# Designing a minibinder against a ChrR-like cupin domain

The site on this target, a ChrR-like cupin domain-containing protein from Pseudomonadota, poses a mixed chemical problem. Its strands present hydrophobic side chains, while its loops offer both nonpolar patches and polar groups. A binder has to cover the oily surfaces and supply hydrogen-bond partners for the polar atoms it takes away from water. All structures and outcomes here come from a predictive model, and no binding has been measured.

Target sequence: MTTKVAHAAQKTPKMQATPGGSVIVKPEEMEWQPTQFEKVWIKILYEDRDKGEMTCLAKLDPGAKLPMHMHPEIEQAYVLEGSMTDHDGTVHAGEYVWRHGGSVHDNVSEEGAIVLAVYRKPNLFQNSTGLNARKDAG

Starting binder, 81 residues: SPDDILNSPFGLSDEQLERYPIEEQLEMTQDMIDYLQEMLDRVNNGENPELSEEQIEARRDFLEGALKINRVKYAKLKAKL

In silico complex, binder last:
């Protein structure tokens, strides 16, 4: 399902390769980017468009909501600040959560949160049609 | 700038998607339909080894809903050609 996007310019995240092969990413030197959801911002730390893999920091301002979405593959998340709540409960700072691929949920963060999220495939929202929804297209 | 948001795990807004040429929007929408249908076929073929029956039903319902939405989008885009 990988579709080439003729109008998308390559945007290289701020990353610093080292002689030893490590890529050191410094989120404090990056700008939060808006998403389609109010009060939800991202910093992309790692991305492989061919595989559909992504690691990001997500910032949820107080009261932020993510509508119902599906994780095609395992979702893994570590809460750095605040908390995230869904129908299974609340995950607080210092805690880790994962969900099986194919799981569906929504989220709310009443107090706000900063979360490190690792995706093997992009999230799917019911209205997804864009670039992130086209991962693994051929 | 579209470049600042294009690679978001939270998808594109309708406004952002609409900045692409209609032909590209049709292609992206068709690709999404194909992807969602493939996933739904796998669900219906029993490829849910890690999910409970309740989770499988939620997954099926989600995929069916997303397919409906994207097929309506495709039809509306096609009508603009």

The starting binder rests Pro9 and Phe10, from its N-terminal loop, on a hydrophobic patch around target Ile42. Its third helix sets Phe62 near target Met70 and runs alongside the target loop from Gln126 to Thr129. Every change below is to the binder, and each candidate is compared with the baseline, the best design up to that point.

## Candidate 1: Ser13 to His, Lys73 to Asn

With Ser13 to His and Lys73 to Asn, predicted affinity stays about the same. Loop residue Ser13 lies against target Gln36, and Lys73 in helix 3 hydrogen-bonds to target Thr129 and the Asn127 backbone. Neither replacement keeps a lasting contact. The binder repositions and its Gln55 finds the backbone of target Val104, which may offset the losses.

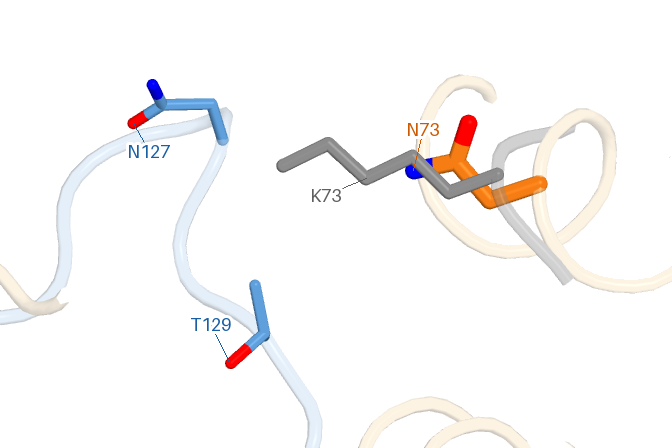
Lys73 to Asn beside target Asn127 and Thr129, with the old side chain gray, the new one orange and target residues blue. In every panel, a dashed line is a polar contact in that particular model; only those that persist from model to model count as bonds in the text.

## Candidate 2: Asp4 to Asn, Leu6 to Val

Asp4 to Asn and Leu6 to Val leave the modelled interaction essentially unchanged. Position 4 stays off the interface, while the smaller Val6 trades target Leu131 for Gln33. This end of the binder's loop appears to accept different partners.

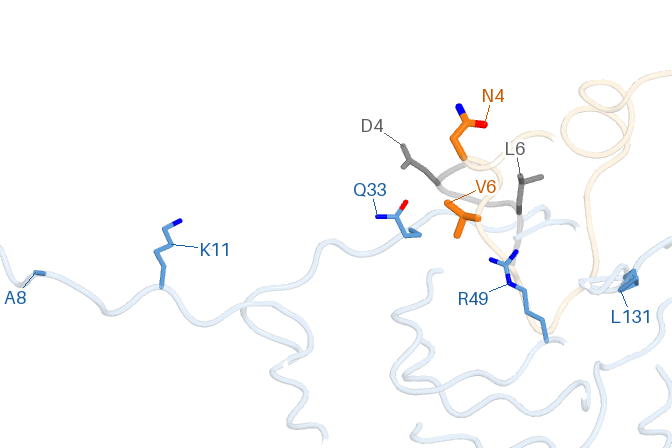
Leu6 to Val and Asp4 to Asn, with target Gln33, Arg49 and Leu131.

## Candidate 3: Asn7 to Val, Ser8 to Thr

The calculation is indifferent to Asn7 to Val combined with Ser8 to Thr. Valine gives up the hydrogen bond to target Arg49 and instead leans on Arg49, Met54 and Leu131. Where Ser8 only grazes the surface, Thr8 meets target Ile42 and bonds through its backbone to Asn132. Binder Phe10 loses Ile42, however, so the gains may largely be an exchange.

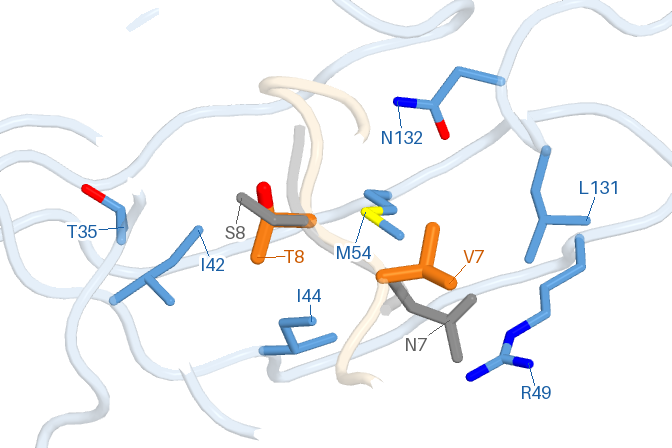
Asn7 to Val and Ser8 to Thr, with target Ile42, Arg49, Met54, Leu131 and Asn132.

## Candidate 4: Asn7 to Tyr, Asp31 to Met, Phe62 to Tyr

Predicted affinity decreases sharply with Asn7 to Tyr, Asp31 to Met and Phe62 to Tyr. The model cannot place this binder reliably, so only the old contacts offer clues. Asn7 bonds to target Arg49, and Asp31 in helix 2 has no regular partner. Phe62 is surrounded by target Met68, His69, Met70, Val104, Leu124, Phe125 and Gln126. An added hydroxyl could be crowded or left unpaired there, though the other changes may also contribute.

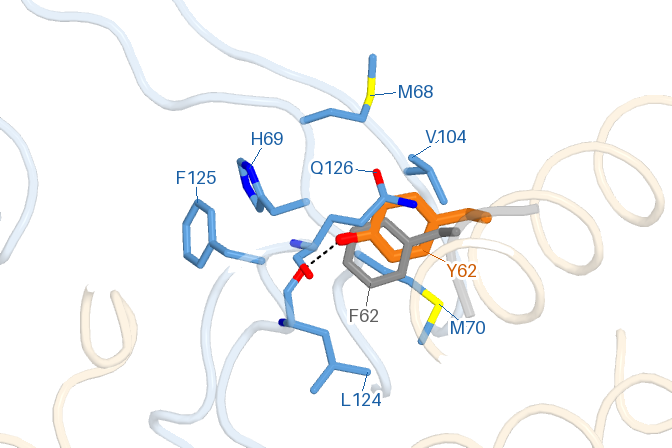
Phe62 to Tyr among target Met68, Met70, Val104, Leu124 and Phe125.

## Candidate 5: Pro9 to Ile, Phe10 to Tyr

Pro9 to Ile with Phe10 to Tyr makes no clear difference to predicted affinity. Ile9 keeps target Ile42 and Met54 but loses Tyr119. Tyr10 retains target Thr35 and Phe125, leaves Phe37, Val40, Ile42, Ala58 and Leu66, and switches its backbone bond from Gln36 to Ser128. The binder settles differently, and a new backbone pairing between its Leu12 and target Thr129 may make up for the reduced burial.

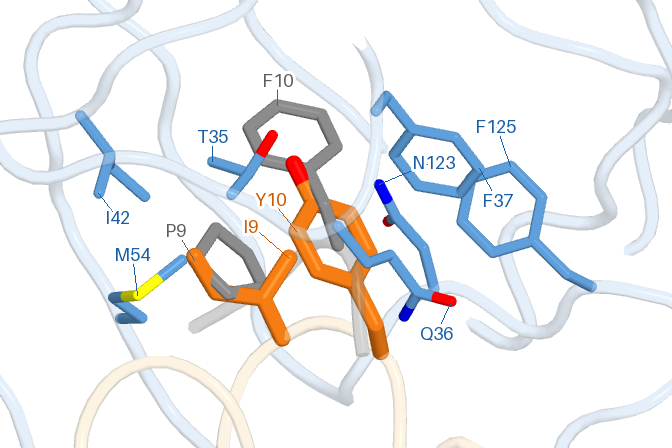
Pro9 to Ile and Phe10 to Tyr, with target Thr35, Phe37, Ile42, Met54 and Phe125.

## Candidate 6: Asn7 to Val, Ser8 to Tyr

For Asn7 to Val and Ser8 to Tyr, the modelled interaction holds level. This time Val7 only brushes target Gly130 and Leu131, and the large Tyr8 finds no lasting partner. As the binder moves, its backbone gains bonds to target Gln36 and Thr129, while its Met32 and Asn70 both lose target Ser128. Again the loop seems able to rearrange at little cost.

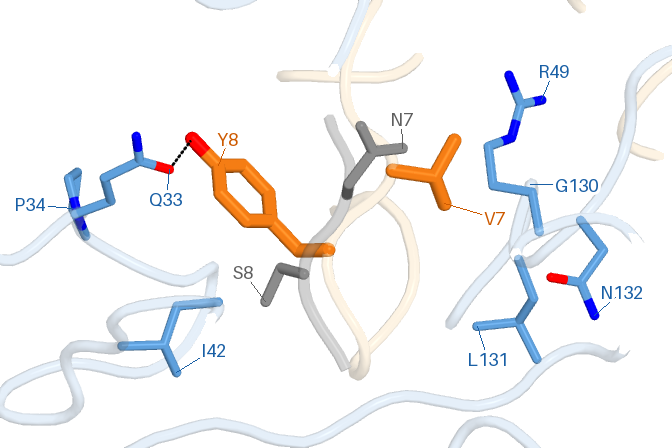
Ser8 to Tyr and Asn7 to Val, with target Ile42, Arg49, Gly130 and Leu131.

## Candidate 7: Glu24 to Asp, Thr29 to Asp, Phe62 to Arg

Glu24 to Asp, Thr29 to Asp and Phe62 to Arg are strongly disfavored by the calculation. No dependable complex emerges. In helix 2, Glu24 has no consistent contact in the baseline, while Thr29 touches target Thr129. Arginine at 62 would bring a charge into a largely nonpolar pocket, a plausible cause, although Asp29 also puts a charge at the interface.

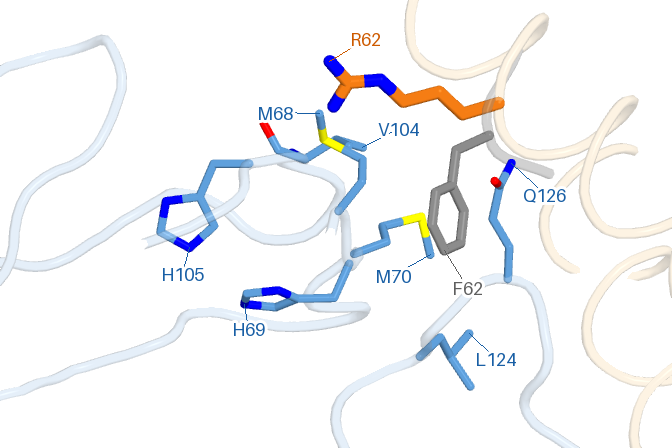
Phe62 to Arg, laid onto the baseline pose, with target Met68, Met70, Val104 and Leu124.

## Candidate 8: Glu27 to Thr, Asp61 to Trp

Predicted affinity hardly moves after Glu27 to Thr and Asp61 to Trp. Position 27 remains out of contact. In helix 3, Asp61 only skims target Gln126, whereas Trp61 lies against both Gln126 and Met68. Neighboring binder Phe62 loses Met68, suggesting that the indole takes over surface that is already covered.

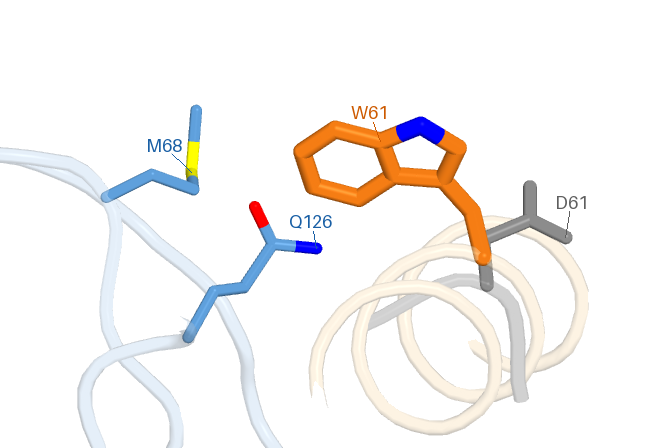
Asp61 to Trp beside target Met68 and Gln126.

## Candidate 9: Asn7 to Leu, Leu51 to Asn

Asn7 to Leu and Leu51 to Asn are neither favored nor disfavored by the calculation. Leucine replaces the hydrogen bond to target Arg49 with close contact to Arg49, Met54 and Asn132. The polar Asn51, in a loop, lets go of target Gly102, but the binder adjusts and its Arg59 bonds to that glycine's backbone. Neither original contact looks essential.

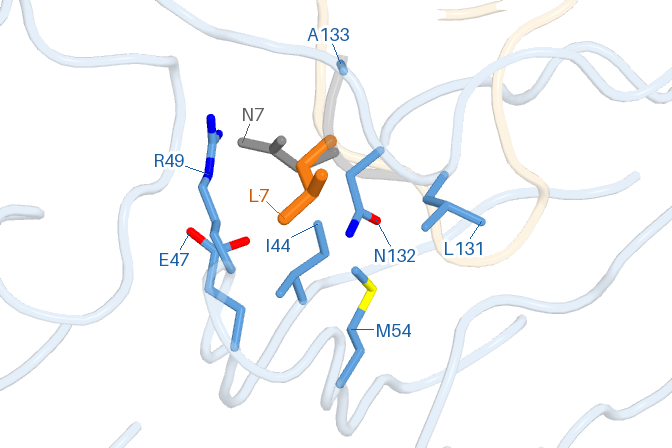
Asn7 to Leu, with target Arg49, Met54 and Asn132.

## Candidate 10: Leu12 to Val, Phe62 to Ser, Asn70 to Tyr

The modelled interaction gets much weaker with Leu12 to Val, Phe62 to Ser and Asn70 to Tyr. The binder's placement becomes uncertain. Leu12 has only marginal contacts to lose, but serine would leave the Phe62 pocket mostly empty, and tyrosine may disrupt Asn70's bonds to target Ser128 and Thr129. Tyr, Arg and Ser at 62 all accompany a large drop, which implicates the phenylalanine, although it is never changed alone.

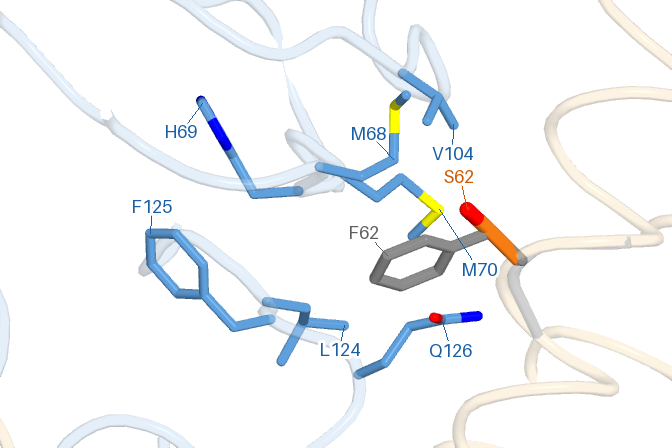
Phe62 to Ser, laid onto the baseline pose, with target Met68, Met70, Val104 and Phe125.

## Candidate 11: Glu27 to Thr, Glu50 to Lys

Glu27 to Thr plus Glu50 to Lys leaves predicted affinity where it is. Thr27 again has no partner, and loop residue 50 rests against target His100 whether it is acidic or basic. That contact probably depends little on charge.

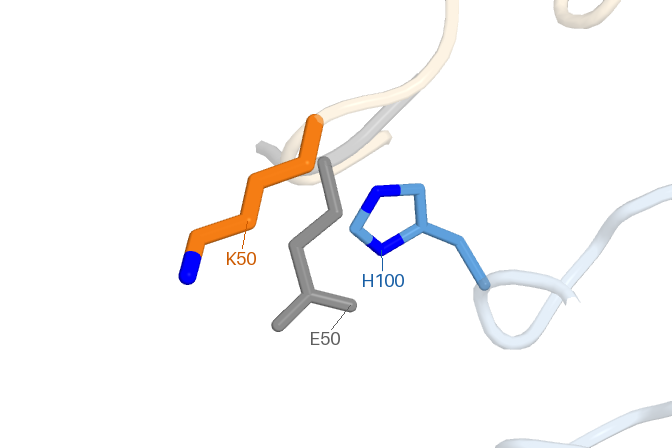
Glu50 to Lys beside target His100.

## Candidate 12: Leu6 to Pro, Leu17 to Phe, Lys73 to Arg

With Leu6 to Pro, Leu17 to Phe and Lys73 to Arg, predicted affinity increases. Pro6 gives up target Leu131 and makes only glancing contacts, while Phe17 in helix 1 keeps leucine's contact with target Thr129. Arg73 retains the bond to the target's Asn127 backbone, adds one to the Ser128 backbone, and now rests against Thr129 without bonding to it. A guanidinium group is well suited to spanning neighboring carbonyls.

Elsewhere, binder Asn7 bonds to target Glu47, and binder Pro9 pairs with the backbone of target Asn123. The gain cannot be assigned to one change, and all three enter the baseline.

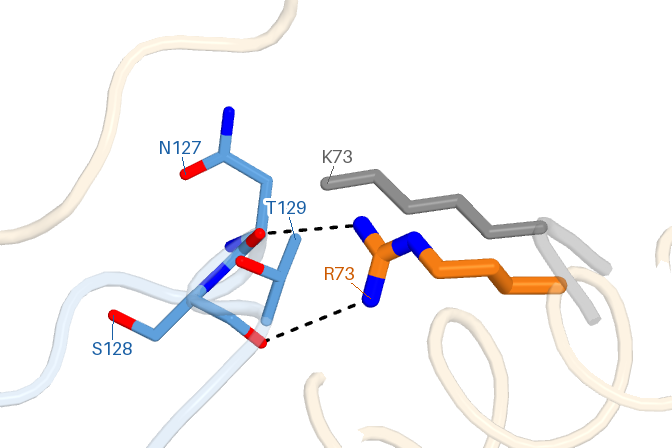
Lys73 to Arg, with target Asn127, Ser128 and Thr129.

## Candidate 13: Pro6 to Ala, Met39 to Phe

Pro6 to Ala and Met39 to Phe give a modelled interaction comparable to the new baseline. Ala6 remains peripheral. Phe39 in helix 2 keeps target Met70 and Leu124 and also reaches Pro72, but a salt bridge between binder Glu27 and target Arg134 disappears. The ring seems to fit without net benefit, and neither change is kept.

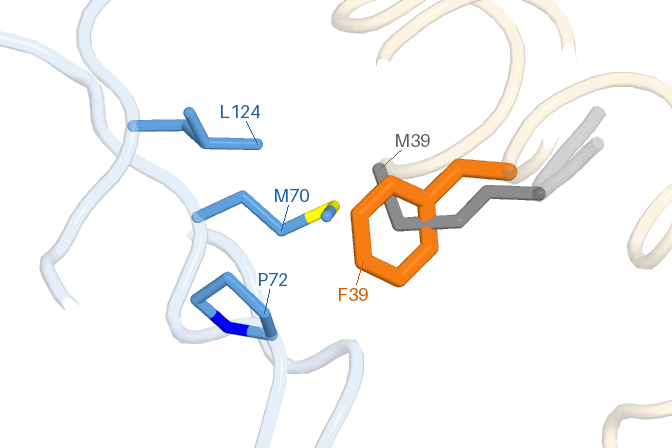
Met39 to Phe, with target Met70, Pro72 and Leu124.

## Candidate 14: Pro9 to Tyr, Met39 to Trp

Predicted affinity decreases when Pro9 to Tyr is paired with Met39 to Trp. Tyr9 keeps target Met54, touches Pro122 and bonds to the Gly52 backbone, but loses Ile42, Tyr119 and the pairing with Asn123. Trp39 reaches only target Pro72, leaving Met70 and Leu124. The binder is displaced, and its Asn7 and Glu27 lose their bonds to target Glu47 and Arg134. Since Ile9 and Phe39 are tolerated in other candidates, excess bulk at either position is a reasonable inference.

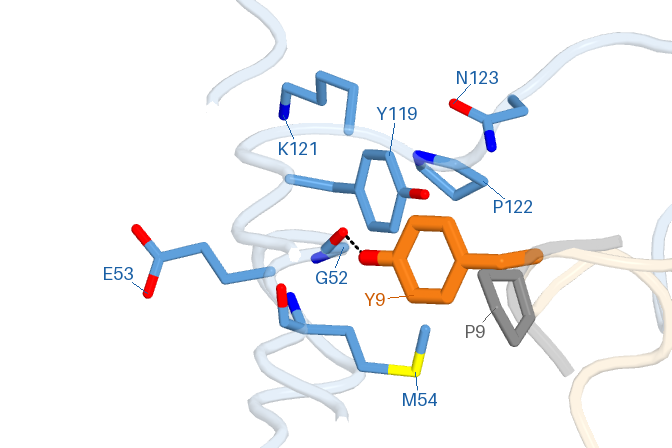
Pro9 to Tyr, with target Gly52, Met54, Tyr119, Pro122 and Asn123.

## Candidate 15: Arg59 to Ala, Asn70 to Gln

Arg59 to Ala and Asn70 to Gln, both in helix 3, are favored by the calculation. Arg59 lies against target Gly102, which alanine scarcely reaches. Asn70 bonds to the target's Ser128 backbone, while Gln70, one methylene longer, bonds to the backbones of both Gln126 and Ser128. That reach may explain the gain, though removing a long, flexible arginine could also help. Both changes are carried forward.

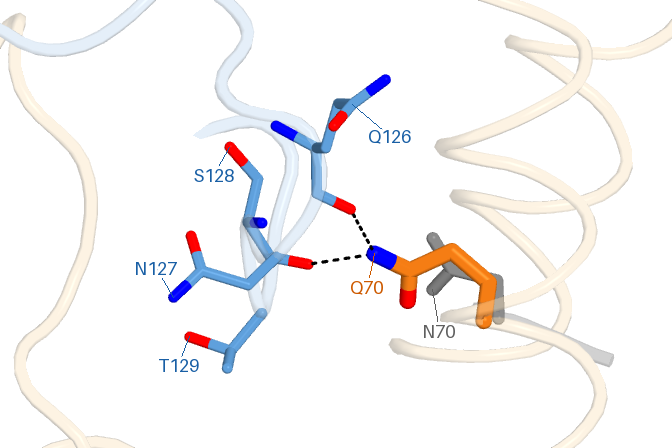
Asn70 to Gln alongside target Gln126, Asn127, Ser128 and Thr129.

## Candidate 16: Leu12 to Phe, Glu50 to Asn

Leu12 to Phe and Glu50 to Asn have no appreciable effect on predicted affinity. Position 12 exchanges target Ala133 for Asn132, so the ring appears simply to move the contact. Asn50 stays against target His100, consistent with charge mattering little there.

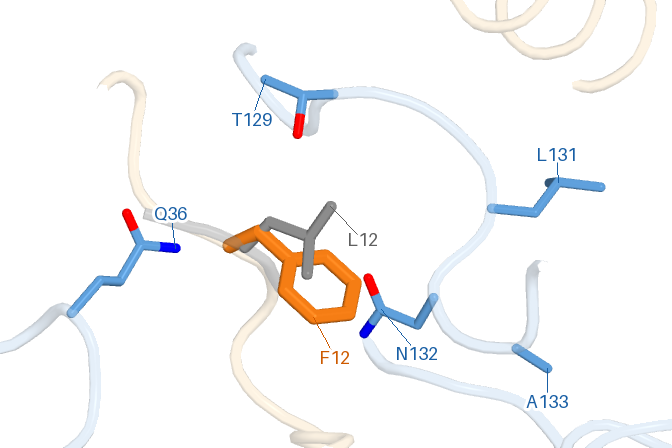
Leu12 to Phe, with target Leu131, Asn132 and Ala133.

## Candidate 17: Leu12 to Pro, Glu54 to Ala

The modelled interaction gets stronger with Leu12 to Pro and Glu54 to Ala. Pro12 keeps target Ala133, adds Gly130 and Asn132, and bonds through its backbone to Thr129. Its ring may hold the binder loop in a shape that matches this stretch. Binder Tyr20 and Glu24 also close in on target Arg134. Position 54 in helix 3 stays off the interface, but alanine could help indirectly by stabilizing the helix. Both changes are kept.

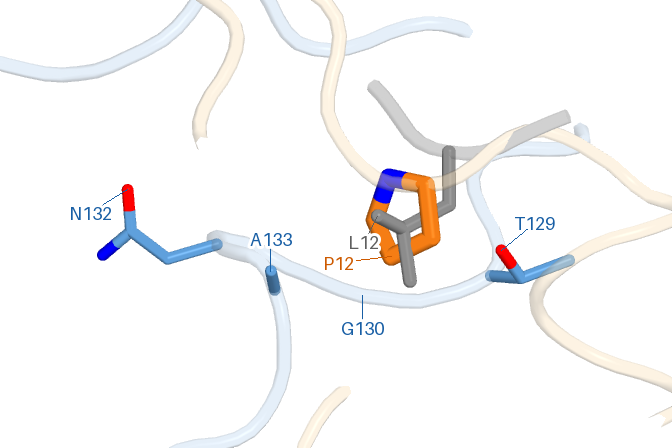
Leu12 to Pro, with target Thr129, Gly130, Asn132 and Ala133.

## The resulting design

Candidate 17 is the best design overall, carrying Pro6, Pro12, Phe17, Ala54, Ala59, Gln70 and Arg73. Its predicted affinity is far higher than that of the starting binder, and its interface is modelled with confidence.

Final sequence: SPDDIPNSPFGPSDEQFERYPIEEQLEMTQDMIDYLQEMLDRVNNGENPELSEAQIEAARDFLEGALKIQRVRYAKLKAKL

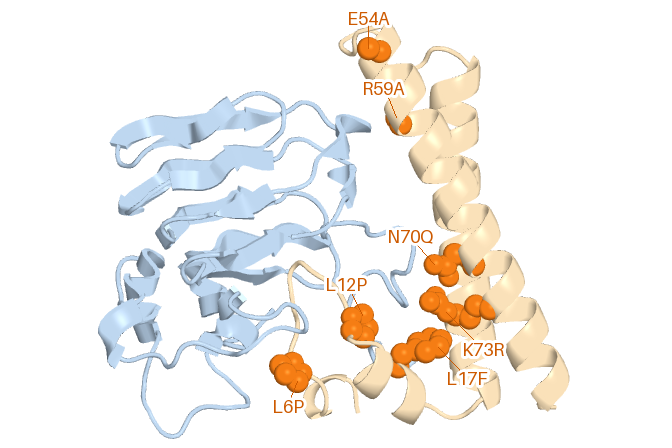
The final complex, with the target pale blue, the binder pale orange and side chains that differ from the start as orange spheres.

## What this target wants from a binder

The predictions favor phenylalanine at binder position 62, in the pocket lined by target Met68, Met70, Val104, Leu124 and Phe125. A second hydrophobic anchor comes from binder Pro9 and Phe10, spread over target Phe37, Val40, Ile42 and Met54, although Ile9 with Tyr10 is tolerated. Binder Met32, Leu36 and Met39 provide nonpolar cover for target Leu124.

Along the target backbone from Gln126 to Ser128, the favored designs carry long hydrogen-bond donors, binder Gln70 and Arg73. They also fit a compact Pro12 against target Thr129 to Ala133, and the final model pairs binder Glu24 and Glu27 with target Arg134. These preferences all come from combined changes, so individual contributions remain uncertain.

The predictions argue against adding a hydroxyl or charge at binder position 62, shrinking that residue, or combining bulky rings at 9 and 39. Binder positions 4, 6, 8, 50 and 61 appear permissive, and extra contact at the rim often just displaces an existing one.